Mutating a minibinder against a bacterial DjlA-type domain

A tyrosine stands out at one end of this site, where a target helix gives way to a short glycine-histidine-leucine loop. Acidic side chains and phenylalanines line the rest. The target is a bacterial co-chaperone DjlA N-terminal domain-containing protein, possibly just one domain of it. All structures and binding outcomes here come from models, and none is measured.

Target sequence: MDIGLNGFSAAQQRALLELLVLAMYADGHLTTIEDEQLQKLLTAFGHTEEFDRQREFDAAVTRMRPFAQSIQKAKEQALLLADAFTTRSQQKQVYGAVQQMMTSDQHVSSWESTLLSELGLKFRM

Starting binder, 92 residues: SKEEIKKEIEELRKEIKELIEELKKLLKKLKEVEKKGKGAKKKIKELIKQIFRTKRILDFKNWRLLQIDPNAEVEIFDIDVDGYYIELNVSR

Predicted complex (target, then binder):
Amino acid sequence: MDIGLNGFSAAQQRALLELLVLAMYADGHLTTIEDEQLQKLLTAFGHTEEFDRQREFDAAVTRMRPFAQSIQKAKEQALLLADAFTTRSQQKQVYGAVQQMMTSDQHVSSWESTLLSELGLKFRM
Amino acid sequence: SKEEIKKEIEELRKEIKELIEELKKLLKKLKEVEKKGKGAKKKIKELIKQIFRTKRILDFKNWRLLQIDPNAEVEIFDIDVDGYYIELNVSR
Repeated sequence: MDIGLNGFSAAQQRALLELLVLAMYADGHLTTIEDEQLQKLLTAFGHTEEFDRQREFDAAVTRMRPFAQSIQKAKEQALLLADAFTTRSQQKQVYGAVQQMMTSDQHVSSWESTLLSELGLKFRM
Repeated sequence: SKEEIKKEIEELRKEIKELIEELKKLLKKLKEVEKKGKGAKKKIKELIKQIFRTKRILDFKNWRLLQIDPNAEVEIFDIDVDGYYIELNVSR
């Protein structure tokens, strides 16, 4: 049983996936380790089949693409997605997941740093 | 600098081209394995996993290229989960 992930509603699960997609778009580089972590997350949300996980990933990418066109739009969308997480425990898990995704690669952009900073301020971390 | 950005664009385009070629190769192999039938379920599952991973990596490379060069043409794959095909589309 994945603690904390069981406390996320379907809407919160989609918001977390969308946040991670925004974070990974900022990086522009998806490592095998990051991809495995993403697939484990989707499996923990109940998507046990490869096509279901890919469908959820593609939907999240499609939804986030318009907001990834500028740093300002991506920040605004990330802050809206963050509003879905209302408990301290959820906020810590979300921040940790985004942070882990962004720190696994040395090709960090200023956009990526800005996104993590804004989430930290939003969650008072 | 302009030279660092130009080099990054060239490297991204090379990586994107290689990923597209790998994706096409995997799709061809999937079609060949599907025709064989015997013992195919496990191999098909592995090929689909590889195809989707390659596609996910390609998506991020395309997005990085568009960040640096907003006028770039990119190829976006659509996956039709109601059918058994993967479409290759030129970007908007």

The binder lays its second helix across the site, with some contact from a strand. Each variant is made from the incumbent, the best design so far, and compared with it. Mutated residues always belong to the binder, and the partners they contact belong to the target.

Compared with the starting design, the binder carrying Phe52 to Asn, Arg56 to Gln and Ile57 to Tyr shows a large loss of predicted affinity. In the incumbent, Phe52 rests against target Glu50, Phe51 and Gln54, and Ile57 against Leu30. Arg56 forms a salt bridge with Asp35, hydrogen-bonds to Gln54 and lies along Gln39 and Phe57. The variant cannot be placed reliably, so its new contacts are unknown.

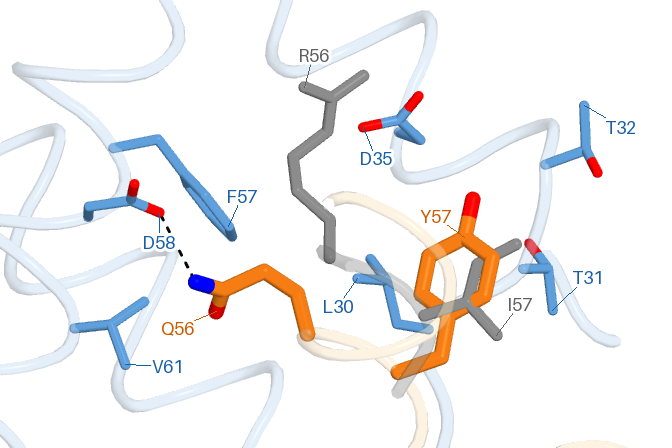
Arg56 to Gln and Ile57 to Tyr near Leu30, Asp35 and Phe57, with old side chains gray, new ones orange and target residues blue. In every panel, a dashed line is a polar contact in that particular model; the text goes by what most predictions agree on, which may be fewer bonds.

For predicted binding, the combination of Arg53 to Gln, Phe60 to Asn and Trp63 to Phe is about neutral. Gln53 replaces a salt bridge to target Asp35 with a hydrogen bond. Asn60 gives up the ring's contact with Phe57 but hydrogen-bonds to the backbone of Met24, His29 and Leu30, while Phe63 keeps Tyr25 and Ala68. Polar contacts may be compensating for lost hydrophobic ones. The incumbent stays.

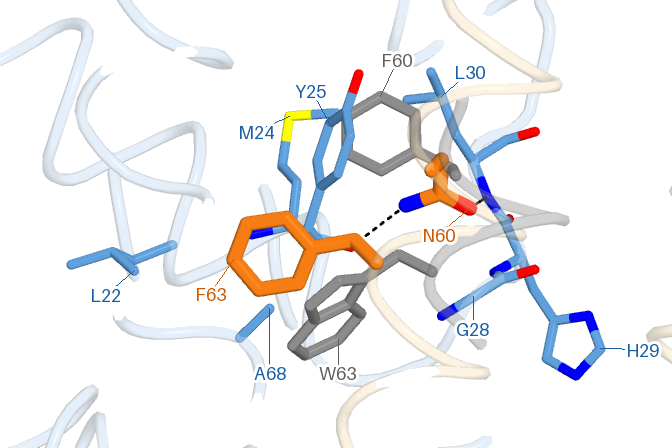
Phe60 to Asn and Trp63 to Phe beside target Met24, Tyr25 and Leu30.

Lys49 to Trp, Arg53 to Lys and Ile79 to Met yield a looser binder in the model. Trp49 still meets target Glu50, but Lys53 only grazes Asp35 despite keeping its charge. Met79 leaves Gln54 and just brushes Asp58. The loss may reflect these thinner contacts.

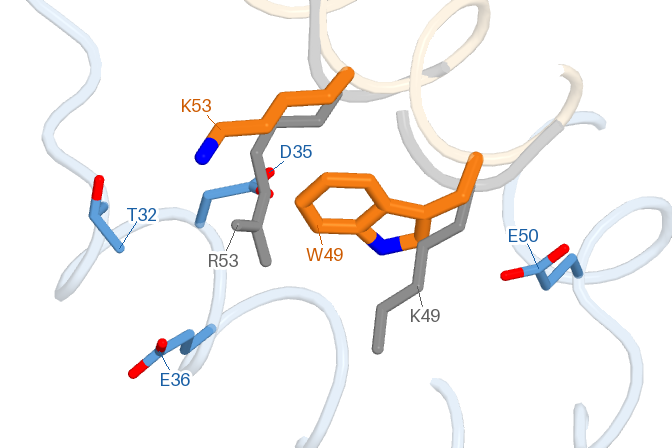
Arg53 to Lys and Lys49 to Trp near target Asp35 and Glu50.

The computed consequence of Arg53 to Gln, Arg56 to Gln and Val81 to Ile is greatly weakened binding. No dependable pose emerges. Both salt bridges to target Asp35 are removed, and the valine touching Phe51 and Arg55 is enlarged. Gln53 was tolerated earlier, which points suspicion toward position 56.

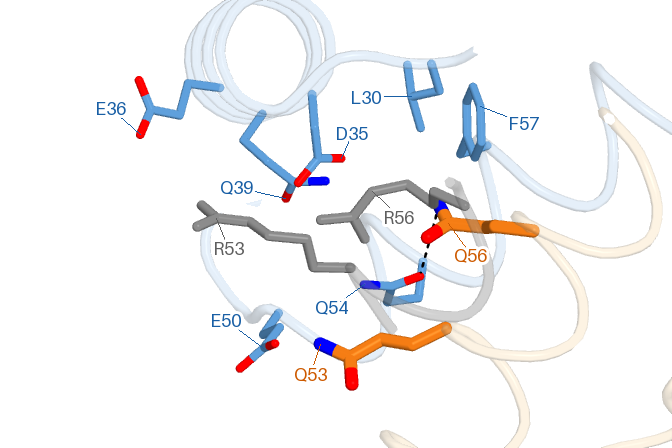
Arg56 to Gln and Arg53 to Gln around target Asp35, Gln39 and Gln54.

Modelling Arg53 to Ala, Arg56 to Leu and Trp63 to Glu suggests much poorer binding. The binder's position is again uncertain. Neither alanine nor leucine can pair with target Asp35, and glutamate replaces the ring against Tyr25 with a negative charge, probably unwelcome on an acidic target.

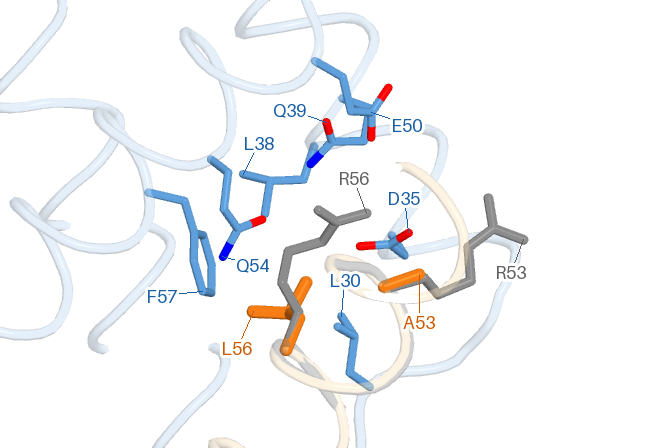
Arg56 to Leu and Arg53 to Ala, overlaid on the earlier pose near target Asp35 and Phe57.

Against the incumbent, the binder carrying Lys49 to Tyr, Phe52 to His and Arg64 to Asn loses predicted affinity. His52 keeps the phenylalanine's partners and adds a hydrogen bond to target Glu50, but Tyr49 and Asn64 only skim Glu50 and Gly28. Binder Arg56 gains a salt bridge to Glu50, while those from Arg53 to Asp35 and Lys55 to Asp58 disappear, apparently a poor exchange.

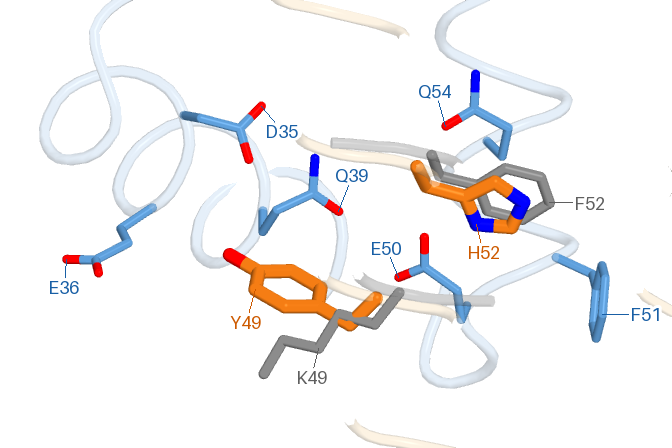
Phe52 to His and Lys49 to Tyr beside target Glu50, Phe51 and Gln54.

The set Lys49 to Pro, Phe60 to Leu and Trp63 to Tyr is predicted to be roughly neutral. Pro49 still touches target Glu50. Leu60 holds Met24, Tyr25 and Leu30 without reaching Phe57, and Tyr63 adds Val61 and Arg65. Position 60 seems not to need a ring. The starting design remains the incumbent.

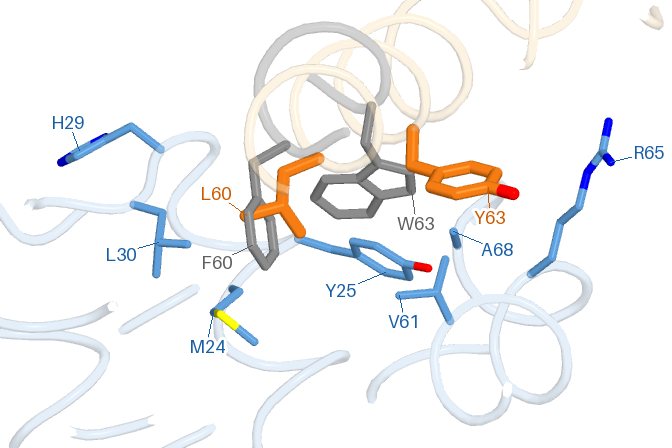
Phe60 to Leu and Trp63 to Tyr near target Met24, Tyr25 and Arg65.

Phe60 to Val, Gln67 to Phe and Arg92 to Gln yield a tighter predicted binder. Val60 keeps target Met24 and Leu30 and trades Tyr25 and Phe57 for Gly28 and His29 in the loop. Where Gln67 hardly reached Tyr25 and Ala26, Phe67 settles against Ile71 and Trp111. Position 92 has no lasting contact either way. The new hydrophobic contact is a plausible cause, though no mutation is isolated. All three carry forward in the new incumbent.

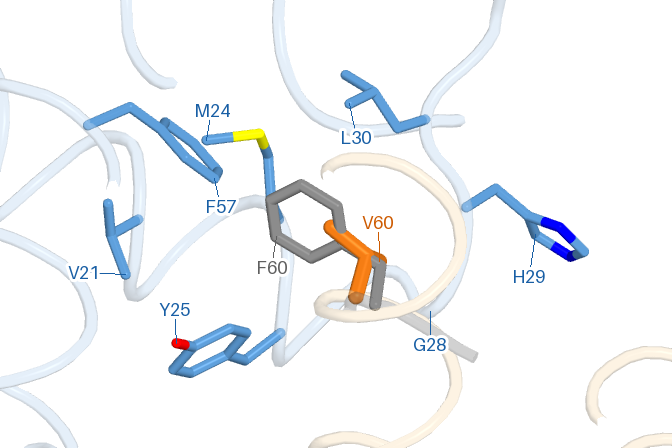
Phe60 to Val among target Met24, Gly28, His29 and Leu30.

The modelled consequence of Lys49 to Asn, Phe52 to Gln and Arg56 to Phe is sharply weakened binding. The prediction settles on no trustworthy arrangement. The ring against target Phe51 becomes polar and the side chain by Glu50 shortens, while Phe56 can offer neither the salt bridge to Asp35 nor the hydrogen bond to Gln54.

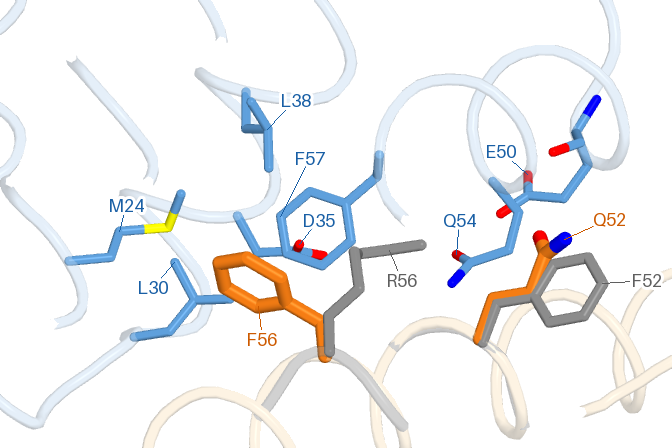
Arg56 to Phe and Phe52 to Gln, overlaid on the earlier pose near target Asp35 and Gln54.

Evaluating Lys49 to Tyr, Phe52 to Tyr and Arg56 to Lys suggests far poorer binding in the model. Tyr49 keeps target Glu50, and Lys56 retains the arginine's links to Asp35, Gln54 and Phe57. Tyr52 holds only Gln54, and both it and binder Tyr84 lose Phe51. Uncovering Phe51 may matter, but the contacts do not fully explain so large a drop.

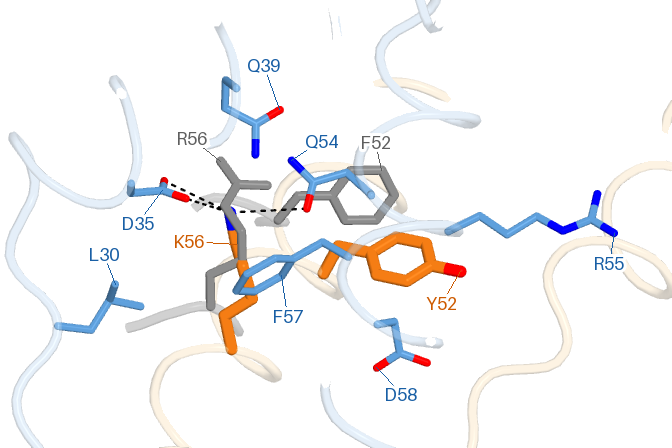
Arg56 to Lys and Phe52 to Tyr near target Asp35, Gln54 and Phe57.

Relative to the incumbent, the binder carrying Arg56 to Tyr, Leu66 to Val and Gln92 to Gly shows a steep fall in computed affinity. Its placement is unreliable. Leu66 only brushed target Gln69 and Gln92 had no steady partner, so losing the arginine at Asp35 is the likeliest cause.

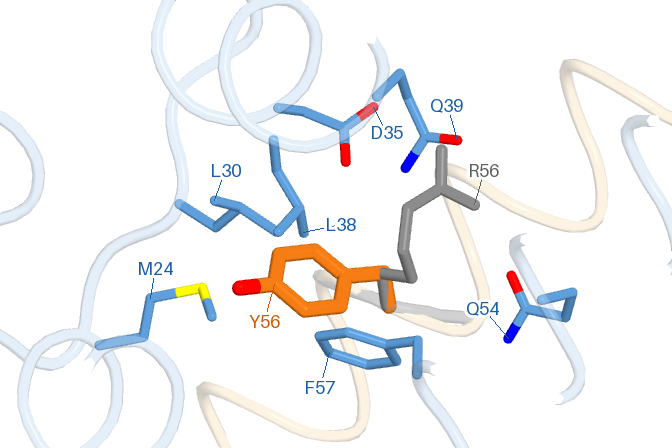
Arg56 to Tyr, overlaid on the earlier pose among target Asp35, Gln54 and Phe57.

For modelled binding, Asp59 to Ser with Val60 to Phe and Val81 to Pro is detrimental. Ser59 removes a like charge near target Asp58, and Phe60 regains Tyr25 and Phe57. However, binder Phe67 loses Trp111, and Pro81 loses Phe51. Proline may also disturb its strand. Any relief of repulsion appears outweighed.

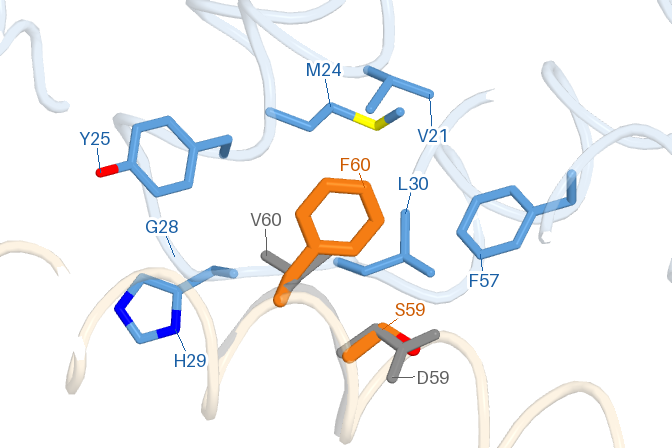
Val60 to Phe and Asp59 to Ser near target Tyr25, Leu30 and Phe57.

Arg56 to His, Val60 to Ile and Trp63 to Tyr yield a much looser binder in the prediction. The pose shifts, and His56 hydrogen-bonds to target Asp58, abandoning Asp35 and Gln54. Ile60 adds Tyr25, and Tyr63 hydrogen-bonds to Arg65 where the tryptophan bonded to Tyr25. Histidine is shorter than arginine and mostly uncharged, so it probably cannot hold the same position.

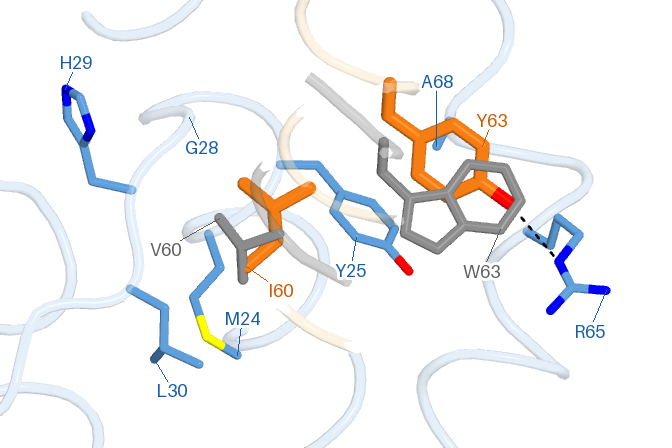
Val60 to Ile and Trp63 to Tyr beside target Tyr25, Leu30 and Arg65.

The predicted consequence of Arg53 to Gln, Trp63 to Gln and Ser91 to Ala is strengthened binding. Gln53 lies against target Thr32 and hydrogen-bonds to Asp35 in place of the salt bridge. Gln63 stays on Tyr25, releases Val61 and Arg65, and hydrogen-bonds to the Ala68 backbone. Ala91 loses a faint touch on Arg65. Binder Phe67 leaves Trp111 and gains Tyr25, Ala68 and Ser70, perhaps because the smaller residue at 63 makes room. All three mutations enter the new incumbent.

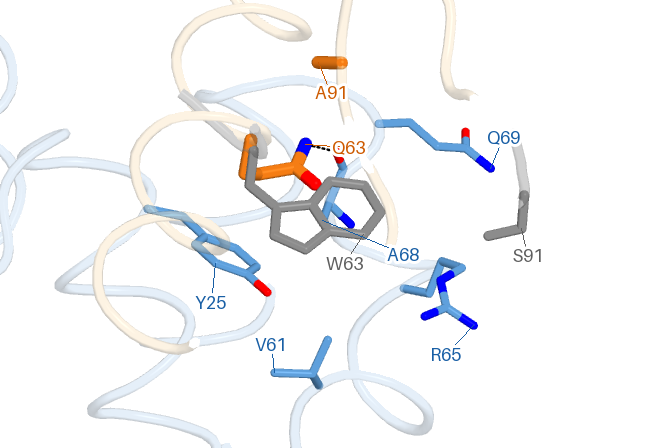
Trp63 to Gln and Ser91 to Ala near target Tyr25, Arg65 and Ala68.

Modelling Lys55 to Trp, Val60 to Ser and Phe67 to Gln suggests much poorer binding. No credible pose is found. The mutations remove the salt bridge to target Asp58, the nonpolar fit beside Met24 and Leu30, and the ring between Tyr25 and Ile71. Their shares cannot be separated.

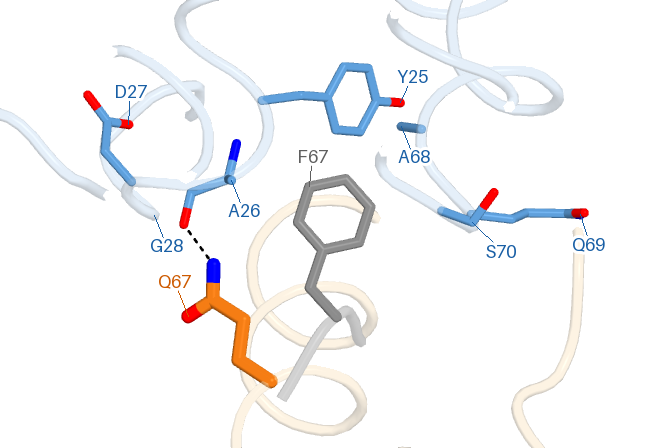
Phe67 to Gln near target Tyr25, Ala68 and Ser70.

Beside the incumbent, the binder carrying Ile48 to Leu, Arg64 to Val and Phe67 to Leu shows lower predicted affinity. Leu48 keeps target Phe51, and Val64 adds Tyr25 to Gly28. Leu67 meets Gln69 and Ser70 but loses Tyr25, Ala68 and Ile71, suggesting that a flat ring fills this spot better.

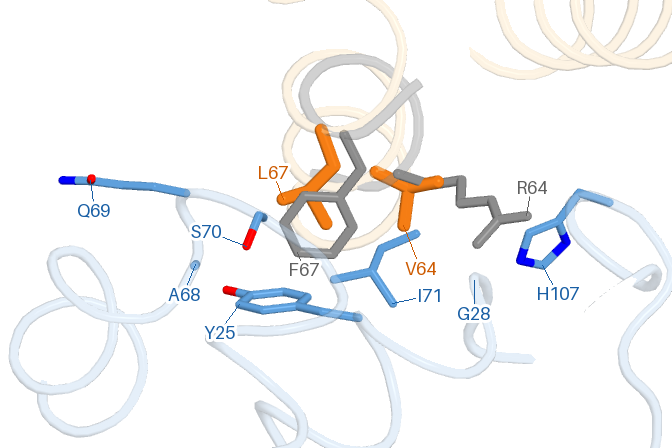
Phe67 to Leu and Arg64 to Val near target Tyr25, Gly28 and Ser70.

For computed binding, Val60 to Ile with Phe67 to Trp and Glu87 to Lys is detrimental. Ile60 keeps the valine's partners. Trp67 loses target Ala68 but reaches Ala26, Ala74 and Trp111, and position 87 stays off the interface. The contacts do not explain the loss, and a wider footprint is no guarantee of improvement.

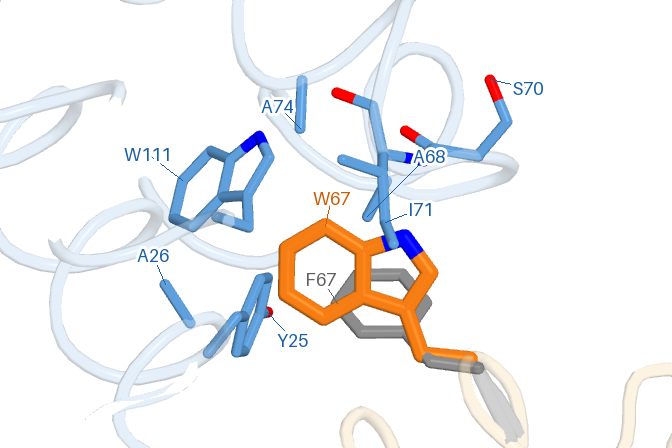
Phe67 to Trp among target Tyr25, Ile71 and Trp111.

Gln53 to Ser, Arg64 to Tyr and Asp82 to Phe yield a looser modelled binder. Ser53 keeps the hydrogen bond to target Asp35 but loses Thr32. Tyr64 adds Val108 to Gly28. Phe82 leans on Phe51, which the aspartate only grazed, while binder Tyr84 loses that contact. The added rings apparently fail to repay what is lost.

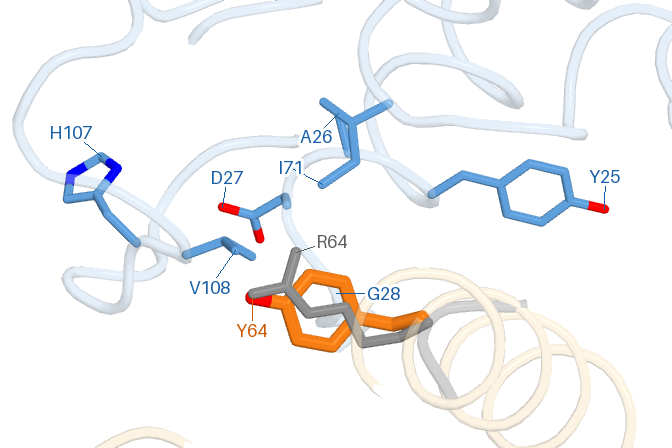
Arg64 to Tyr near target Gly28 and Val108.

The expected consequence of Gln53 to Leu, Lys55 to Asn and Arg56 to Val is greatly weakened binding. The model cannot seat the binder with confidence. Nonpolar side chains replace both partners of target Asp35, and Asn55 has no charge to offer Asp58.

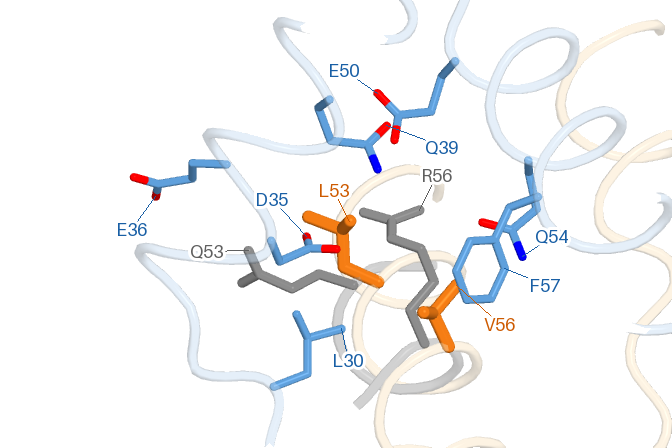
Arg56 to Val and Gln53 to Leu, overlaid on the earlier pose near target Asp35 and Gln54.

The best design overall carries Arg53 to Gln, Phe60 to Val, Trp63 to Gln, Gln67 to Phe, Ser91 to Ala and Arg92 to Gln. It is predicted to bind far better than the start, with a confidently modelled interface.

Final sequence: SKEEIKKEIEELRKEIKELIEELKKLLKKLKEVEKKGKGAKKKIKELIKQIFQTKRILDVKNQRLLFIDPNAEVEIFDIDVDGYYIELNVAQ

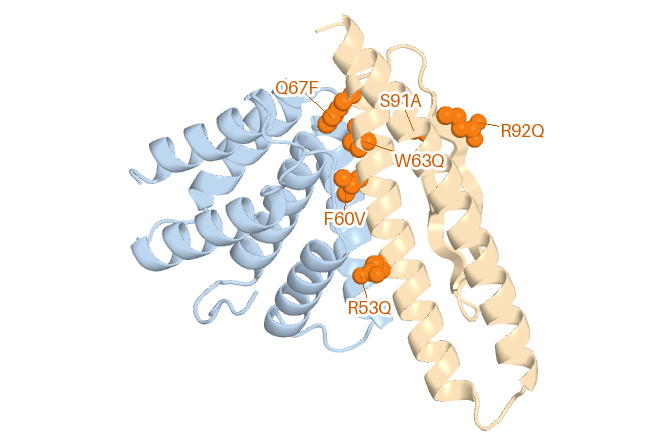
The final complex, with the target pale blue, the binder pale orange and side chains that differ from the start as orange spheres.

The predictions favor arginine at binder position 56, where one long side chain pairs with target Asp35, hydrogen-bonds to Gln54 and lies against Phe57. Every variant replacing it fares far worse, even with lysine, although other mutations always accompany the change. Nearby they favor Lys55 opposite Asp58 and Gln53 against Thr32 and Asp35, along with Phe52, supported by Ile48 and Tyr84, covering target Phe51.

Around target Tyr25, the preferred combination is a compact valine at 60 against the loop, glutamine at 63 reaching the Ala68 backbone, and phenylalanine at 67 beside Ile71. Position 60 also tolerates leucine or asparagine in some settings. The predictions argue against stripping polar partners from Asp35 and Asp58, uncovering Phe51, or adding bulk merely to touch more of the target.